User: What is the starting design, and how does it sit on its target?

The target, a winged helix-turn-helix transcriptional regulator from Mycobacteriaceae: MNPHAEADCPMAHAIGLLGDRWSLVVIREALDGATRYDDFKSRLDMSDNTLSRKLRELVGAGLLERCTDRGRPQYRPTSAAVDLARVIALLGDWNQRWFPVDNPRRPPAAVSEAAEVLGLEIR

The binder, a nanobody: EVQLVESGGGLVQAGGSLRLSCVASGITLGDNVNAWYRQPPGNERDWVATIAGRWTWYADSVKGRFTVSRDNAKNTLYLQMNSLEPEDTATYYCWDDGHRIWGQGTLVTVSS

A model of the two together, with the target as the first chain:
Amino acid sequence: MNPHAEADCPMAHAIGLLGDRWSLVVIREALDGATRYDDFKSRLDMSDNTLSRKLRELVGAGLLERCTDRGRPQYRPTSAAVDLARVIALLGDWNQRWFPVDNPRRPPAAVSEAAEVLGLEIR
Amino acid sequence: EVQLVESGGGLVQAGGSLRLSCVASGITLGDNVNAWYRQPPGNERDWVATIAGRWTWYADSVKGRFTVSRDNAKNTLYLQMNSLEPEDTATYYCWDDGHRIWGQGTLVTVSS
Repeated sequence: MNPHAEADCPMAHAIGLLGDRWSLVVIREALDGATRYDDFKSRLDMSDNTLSRKLRELVGAGLLERCTDRGRPQYRPTSAAVDLARVIALLGDWNQRWFPVDNPRRPPAAVSEAAEVLGLEIR
Repeated sequence: EVQLVESGGGLVQAGGSLRLSCVASGITLGDNVNAWYRQPPGNERDWVATIAGRWTWYADSVKGRFTVSRDNAKNTLYLQMNSLEPEDTATYYCWDDGHRIWGQGTLVTVSS
């Protein structure tokens, strides 16, 4: 495999940022209003080590901002993460067409809005 | 030429309400993520609320009490603050994520 070809490909670069098990689901929870570490932990079945590392990676990548509220750390989505709402909407639509789940979880409001703009059925 | 100008700050009694405005010039807010931050006296700047499109995110300390909104026709970001507490005393700043600029701030003082 040619590592320079992967580094020059926008899709391969995006996979390097987002293509693990947890990145998109952590971003989805941030879009759905998760802000504190405990919010993410309670919504996601992740070990503390994995969640802590993932949050640090997403901040370093510019997808989350680590900020404070009365001295306590919190996370908010950046513009780049909000823009990913359309990618999450397309992925969910594709999955519901080909591999549908029963009683799918309602998407974050930003994802639902992106789906409407894209003309997707929200199921 | 590009600027954000906050207004609406002042002195208010605990339990009261206040509405802050942030008017943008030289940029268009509607395409960007915008946010409110606050800096309590002698402390670091804290995040308060974020808006993108019609969707919002809030810091824990303000959930249920504050509402961020945006009027794209007026190119203005708002923060409605209800049930104010003395701990909400701070200089409030608006932020535009796309252009990475701050407003100059408006002081809110909440008295007991």

Model: Every structure and outcome here is computed, not measured. Numbering is sequential along each chain, not by an antibody scheme.

The binder's CDR2 lies against target helices: Trp57 meets Ala30 and Leu31, while Arg54 and Trp55 meet Glu113. Its framework residues Asp46, Trp47 and Ser61 run along the target's Cys67 to Arg70, and Asp97 in CDR3 reaches the target's Arg76 and Ser79. Each step edits the binder's template, the best design so far.

User: What happens with leucine in place of Thr50 and glutamate in place of Arg54, both in CDR2?

Model: Thr50 grazes the target's Arg76, and Arg54 forms a salt bridge with its Glu113. The modelled interface deteriorates sharply, leaving no reliable pose. Glutamate may repel Glu113, though leucine could share the blame.

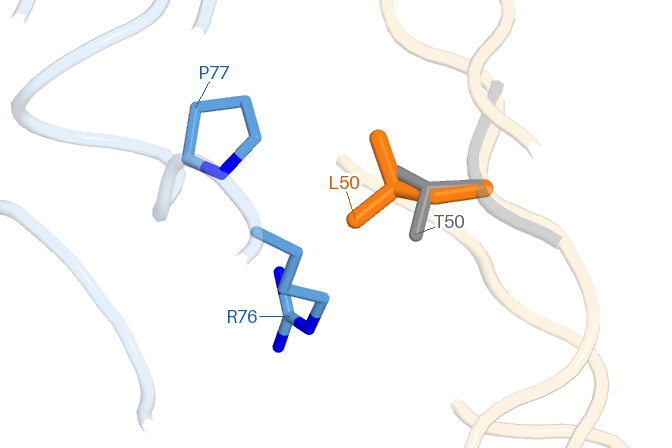
Leucine in place of Thr50, overlaid on the earlier pose, with the old side chain gray, the new orange, and target Arg76 and Pro77 blue. In every panel, a dashed line is a polar contact in that particular model; a bond that most other predictions lack is treated as absent in the text.

User: And tyrosine alone in place of Arg54, the partner of target Glu113?

Model: Predicted affinity decreases greatly, and again no pose is convincing. A bulky, rigid ring probably cannot maintain the link to Glu113.

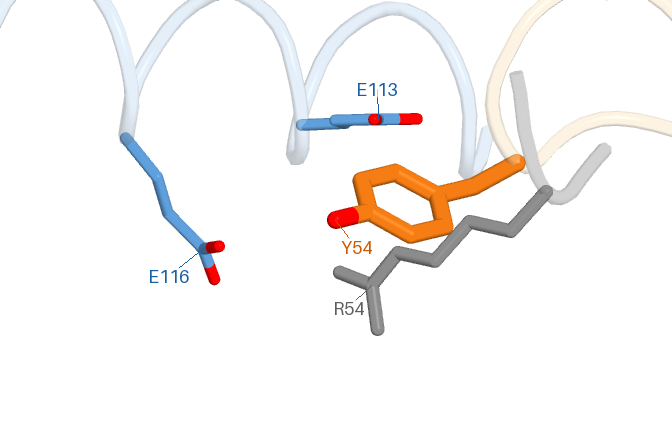
Tyrosine in place of Arg54, overlaid on the earlier pose, near target Glu113 and Glu116.

User: What about tyrosine in place of Ala52 and histidine in place of Trp55?

Model: In CDR2, Ala52 rests on the target's Val82, while Trp55 covers its Ala109, Ala110 and Glu113, hydrogen-bonding to the last. This is a much better predicted binder and becomes the template. Tyr52 keeps Val82 and adds a hydrogen bond to target Asp83, while the smaller His55 retains tryptophan's contacts. The binder's Asn32 and Val33 gain bonds to target Ser79, although two bonds elsewhere disappear. The pair may fit these helices better, but neither edit can be credited alone.

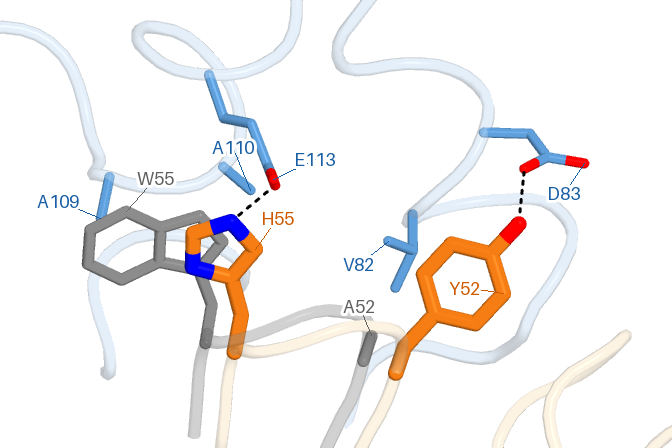
Tyrosine in place of Ala52 and histidine in place of Trp55, with target Val82, Asp83, Ala109, Ala110 and Glu113.

User: Suppose we put histidine in place of Arg54 and serine in place of Asp97?

Model: The old residues form salt bridges with target Glu113 and Arg76, respectively. The pair is expected to reduce affinity severely, and no dependable pose emerges. Removing two charge pairs together is a plausible cause.

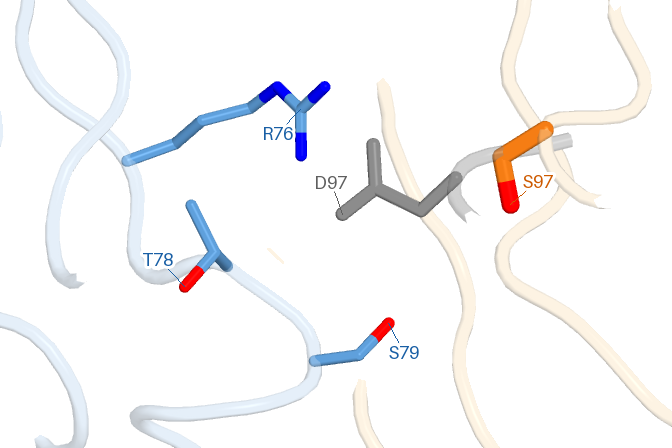
Serine in place of Asp97, with target Arg76, Thr78 and Ser79.

User: How about histidine in place of Val33, in CDR1, and valine in place of Trp57?

Model: Val33 rests on the target's Ser79. Trp57 lies against its Leu31, Pro77 and Val82 and hydrogen-bonds to the backbone of Ala30 and Leu31. The result is a far poorer predicted binder. His33 contacts Ser79 and Val82, but Val57 only brushes Ala30, and the binder's Arg54 loses its salt bridge. Valine probably cannot fill the space or donate the bond that tryptophan does.

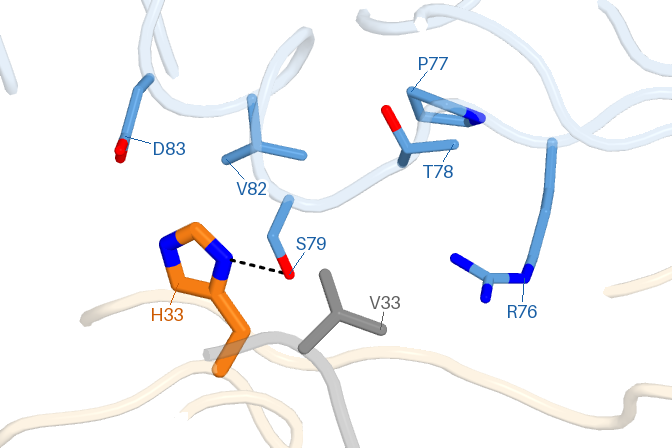
Histidine in place of Val33, with target Arg76 to Ser79, Val82 and Asp83.

User: And glutamine in place of Asn32, with glycine in place of Asp97?

Model: Asn32 hydrogen-bonds to target Ser79, and Asp97 pairs with target Arg76. Predicted affinity decreases. Gln32 touches Ser79 without bonding, and Gly97 has no lasting contact, so either missing polar link could matter.

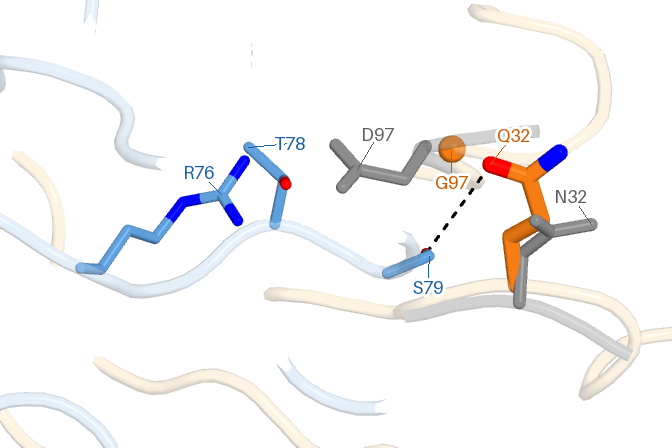
Glutamine in place of Asn32 and glycine in place of Asp97, with target Arg76, Thr78 and Ser79.

User: What of methionine in place of His55 and glutamine in place of Asp97?

Model: His55 sits on target Ala109, Ala110 and Glu113, and Asp97 bridges to Arg76. The modelled interface deteriorates badly. Met55 touches the target's Val82 and Ala110 but leaves Glu113, while Gln97 only skims Arg76 and Ser79. A neutral amide seems a weak substitute for the acid, though methionine may contribute.

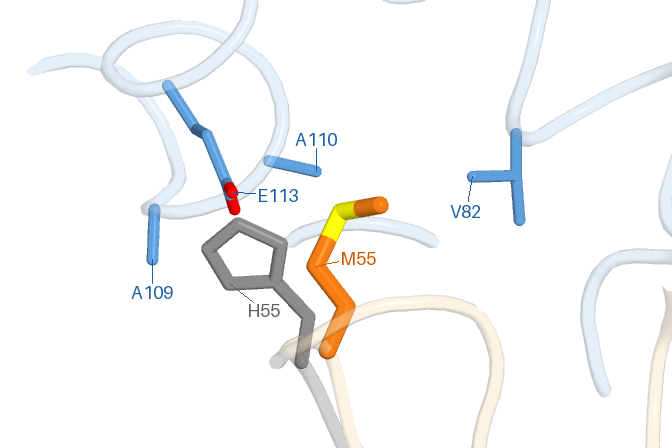
Methionine in place of His55, with target Val82, Ala109, Ala110 and Glu113.

User: What follows from glutamine in place of Arg54 and valine in place of Arg100, in CDR3?

Model: These arginines pair with the target's Glu113 and Glu65, respectively. Predicted affinity decreases steeply, and the nanobody docks differently. Gln54 makes no stable contact, while Val100 lands among the target's Tyr37, Ser52, Leu55, Arg56 and Tyr75. Losing both bridges may release the original pose.

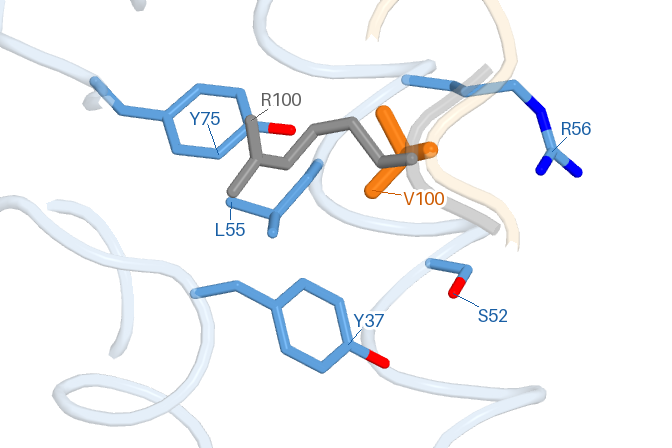
Valine in place of Arg100, with the old binder overlaid on the new pose, near target Tyr37, Ser52, Leu55, Arg56 and Tyr75.

User: And proline in place of Thr50, which just brushes target Arg76?

Model: The modelled interface improves, and this becomes the template. Pro50 lies against Arg76, and the binder's Tyr37 regains a hydrogen bond to target Glu65, though Asn32 loses its bond to Ser79. Closer contact with the long arginine side chain may explain the gain.

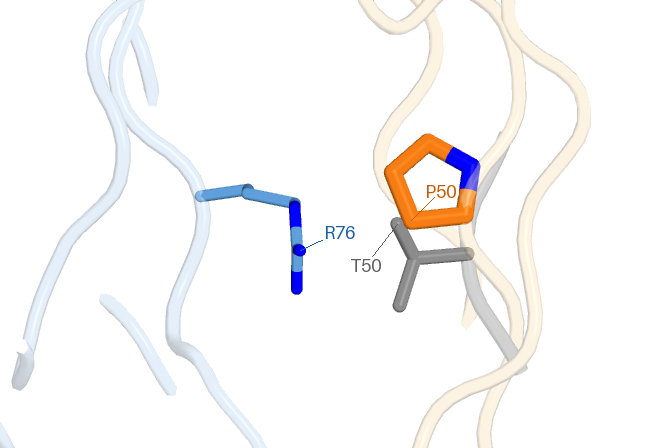
Proline in place of Thr50, with target Arg76.

User: What about arginine in place of Tyr58, in CDR2?

Model: Tyr58 hydrogen-bonds through its backbone to target Gln74. The edit is expected to reduce affinity. Arg58 scarcely reaches Gln74, and the binder's Trp57 loses touch with target Thr35. Tyrosine may help position this stretch, an effect the contacts only hint at.

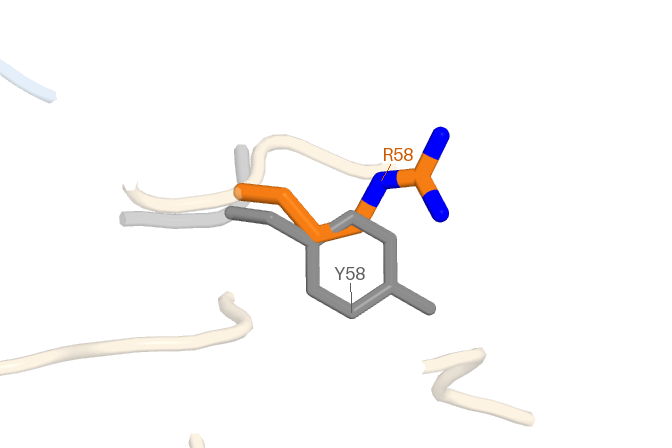
Arginine in place of Tyr58, with no target residue close enough to be drawn.

User: And glycine in place of Tyr52, with tyrosine in place of Ala59?

Model: Tyr52 rests on target Val82, and Ala59, also in CDR2, lightly touches Asp69 and Gln74. This is a much poorer predicted binder, without a trustworthy pose. Glycine may loosen the loop, or the new ring may crowd the target's strands.

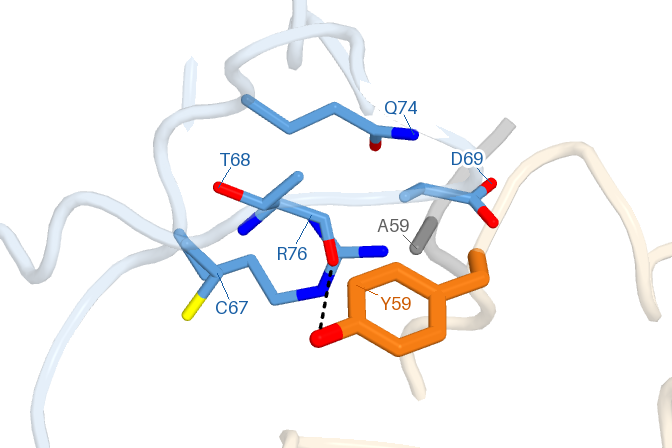
Tyrosine in place of Ala59, with target Cys67, Thr68, Asp69, Gln74 and Arg76.

User: How does glutamine in place of Pro50 fare, with alanine in place of Gly98?

Model: Pro50 leans on target Arg76, and Gly98 in CDR3 grazes Ser79. Predicted affinity increases, and both edits enter the template. Gln50 still lies against Arg76 and now hydrogen-bonds to it and to the backbone of target Pro77. Ala98 has no consistent contact. Glutamine's amide, both donor and acceptor, is the likelier contributor, but its effect is not isolated.

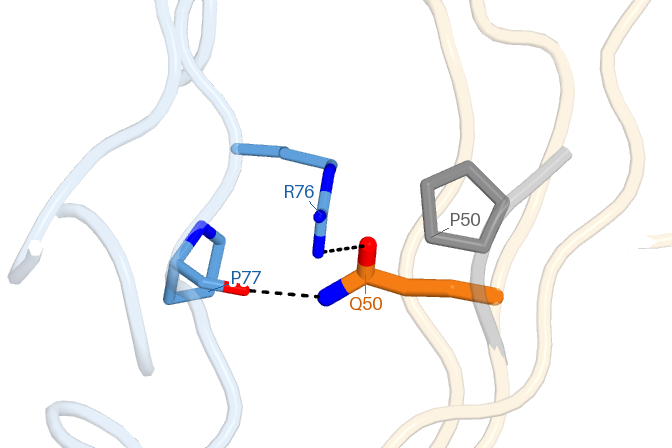
Glutamine in place of Pro50, with target Arg76 and Pro77.

User: What about glutamate in place of Ala59, which now rests on target Asp69?

Model: The modelled interface deteriorates greatly. Glu59 brings a negative charge beside Asp69, and the binder loses hydrogen bonds from Trp47 to target Thr68 and from Ser61 to Asp69. Repulsion and extra bulk probably push the framework off this strand.

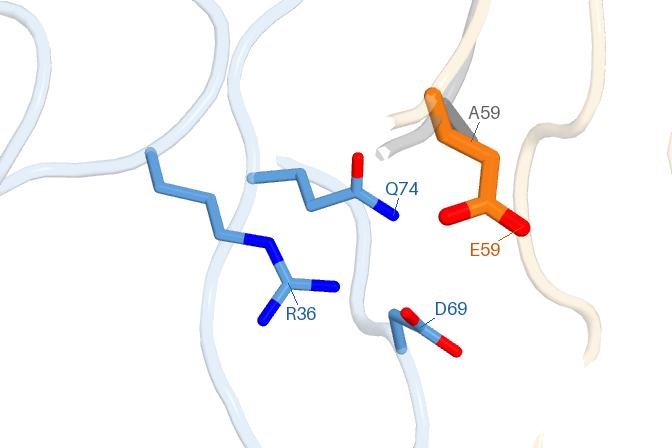
Glutamate in place of Ala59, with target Arg36, Asp69 and Gln74.

User: And tyrosine in place of Asn32, with glycine in place of Asp97?

Model: Asn32 now hardly meets target Ser79, whereas Asp97 hydrogen-bonds to it and pairs with Arg76. The variant is a poorer predicted binder. Tyr32 leans on Ser79, but Gly97 holds nothing steadily. The added ring apparently cannot make up for the missing acid.

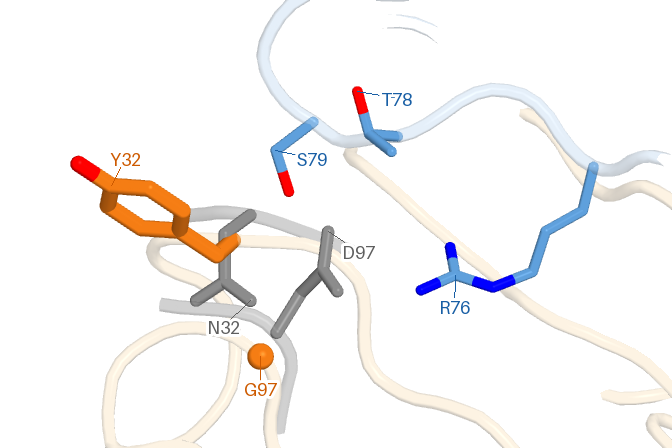
Tyrosine in place of Asn32 and glycine in place of Asp97, with target Arg76, Thr78 and Ser79.

User: Suppose we put threonine in place of Arg54 and leucine in place of His55?

Model: Arg54 now bridges to target Glu113 and Glu116, and His55 bonds to Glu113 while covering Ala109 and Ala110. Predicted affinity is essentially unchanged, so the template stays. Thr54 hydrogen-bonds to Glu113, and Leu55 covers the same patch as histidine. In this setting, a neutral bond to Glu113 seems able to replace the charge pairs.

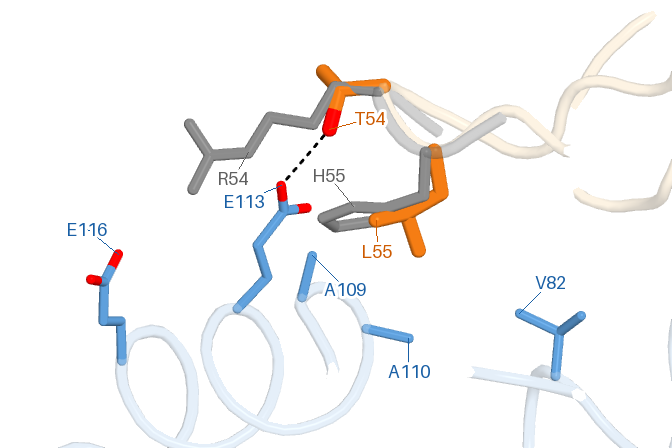
Threonine in place of Arg54 and leucine in place of His55, with target Val82, Ala109, Ala110, Glu113 and Glu116.

User: What about tyrosine in place of His55 and glutamate in place of Asp97?

Model: His55 holds the target's helix at Glu113, and Asp97 holds its Arg76 and Ser79. The modelled interface is about as good as before, and the template stands. Both replacements keep the old contacts, and Glu97 also touches target Thr78. Preserving the polar ring and the negative charge probably explains the tolerance.

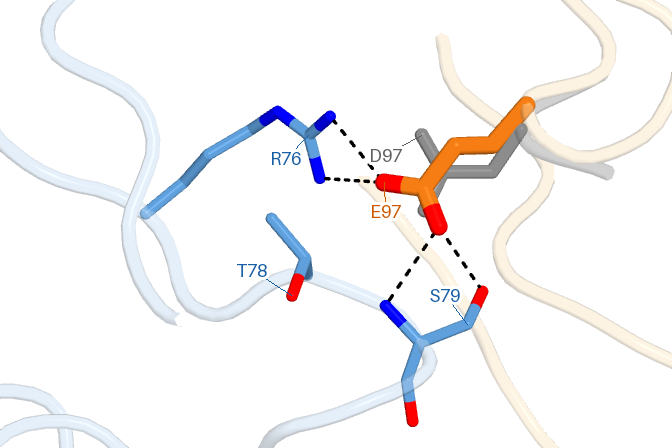
Glutamate in place of Asp97, with target Arg76, Thr78 and Ser79.

User: And alanine in place of Tyr52, with threonine in place of His55?

Model: Tyr52 touches target Ser79, Val82 and Asp83, bonding to the last, and His55 contacts Ala109, Ala110 and Glu113. Little change in affinity is expected, and neither edit is kept. Ala52 makes only glancing contact, but Thr55 hydrogen-bonds to Glu113 and the Ala110 backbone, and the binder's Val33 reaches Val82. These additions may offset the lost ring.

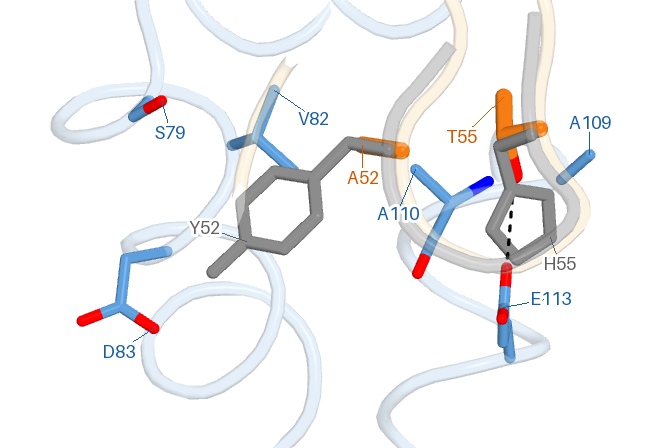
Alanine in place of Tyr52 and threonine in place of His55, with target Ser79, Val82, Asp83, Ala109, Ala110 and Glu113.

User: How about tryptophan in place of Tyr58 and arginine in place of Asp97?

Model: Tyr58 now just skims target Thr35, while Asp97 engages Arg76 and Ser79. Predicted affinity decreases substantially. Trp58 remains peripheral, and Arg97 pairs with target Glu65 instead, as the binder's Tyr37 loses its bond there. Reversing the charge beside Arg76 is the likelier problem.

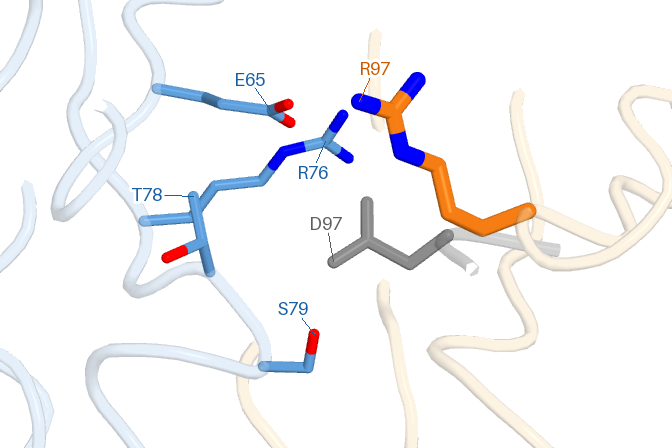
Arginine in place of Asp97, with target Glu65, Arg76, Thr78 and Ser79.

User: And serine in place of Val33, with tryptophan in place of Asp97?

Model: Both old residues bond to target Ser79, and Asp97 also pairs with Arg76. The pair is expected to reduce affinity markedly. Ser33 keeps a bond to Ser79, but Trp97 merely lies against Arg76, which loses its bond to the binder's Tyr37. A large neutral ring probably disrupts this polar cluster.

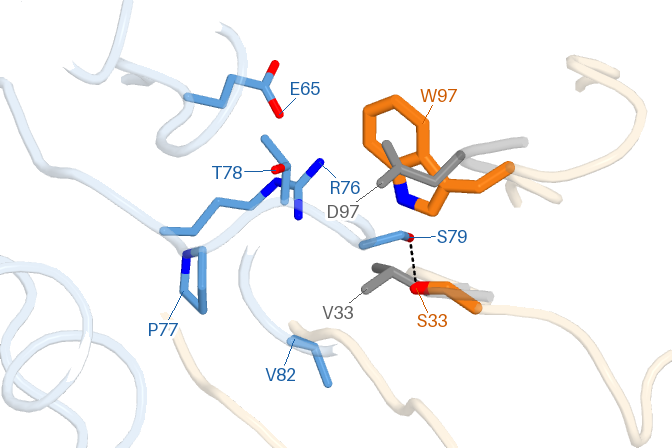
Serine in place of Val33 and tryptophan in place of Asp97, with target Glu65, Arg76 to Ser79 and Val82.

User: Which design comes out best overall?

Model: The template carrying Gln50, Tyr52, His55 and Ala98, a far better predicted binder than the start, with a confidently modelled interface: EVQLVESGGGLVQAGGSLRLSCVASGITLGDNVNAWYRQPPGNERDWVAQIYGRHTWYADSVKGRFTVSRDNAKNTLYLQMNSLEPEDTATYYCWDDAHRIWGQGTLVTVSS

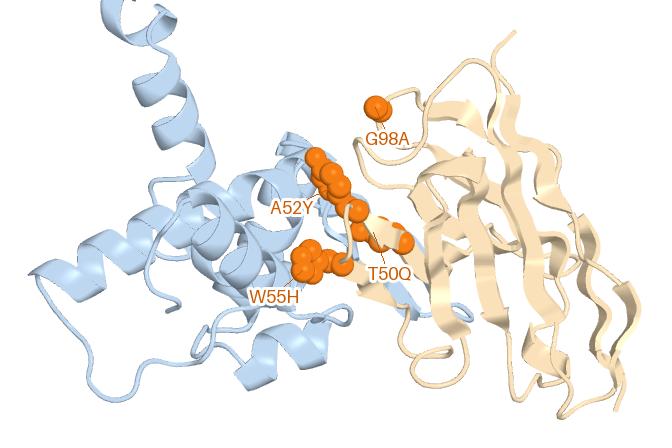
The final complex, target pale blue and binder pale orange, with side chains that differ from the start as orange spheres.

User: So what does this target want from a binder?

Model: Around the target's Arg76 and Ser79, the predictions favor aspartate or glutamate at binder position 97 and glutamine at 50, supported by Tyr37. Every variant without an acid at 97 fares worse, though each carries a second edit.

At the target's Glu113, they favor arginine at 54, or threonine when paired with Leu55. Position 55 is accommodating: histidine, tyrosine, leucine and threonine all appear in comparable designs that keep contact with Ala110 and Glu113. Tyr52 suits the target's Val82 and Asp83, but alanine is tolerated alongside Thr55.

They also favor keeping Trp57 against the target's Leu31 and Pro77, and a small residue at 59, where the binder's Asp46, Trp47 and Ser61 meet the target's strand. The clearest things to avoid, each seen as a lone edit, are tyrosine at 54, arginine at 58 and an acid at 59.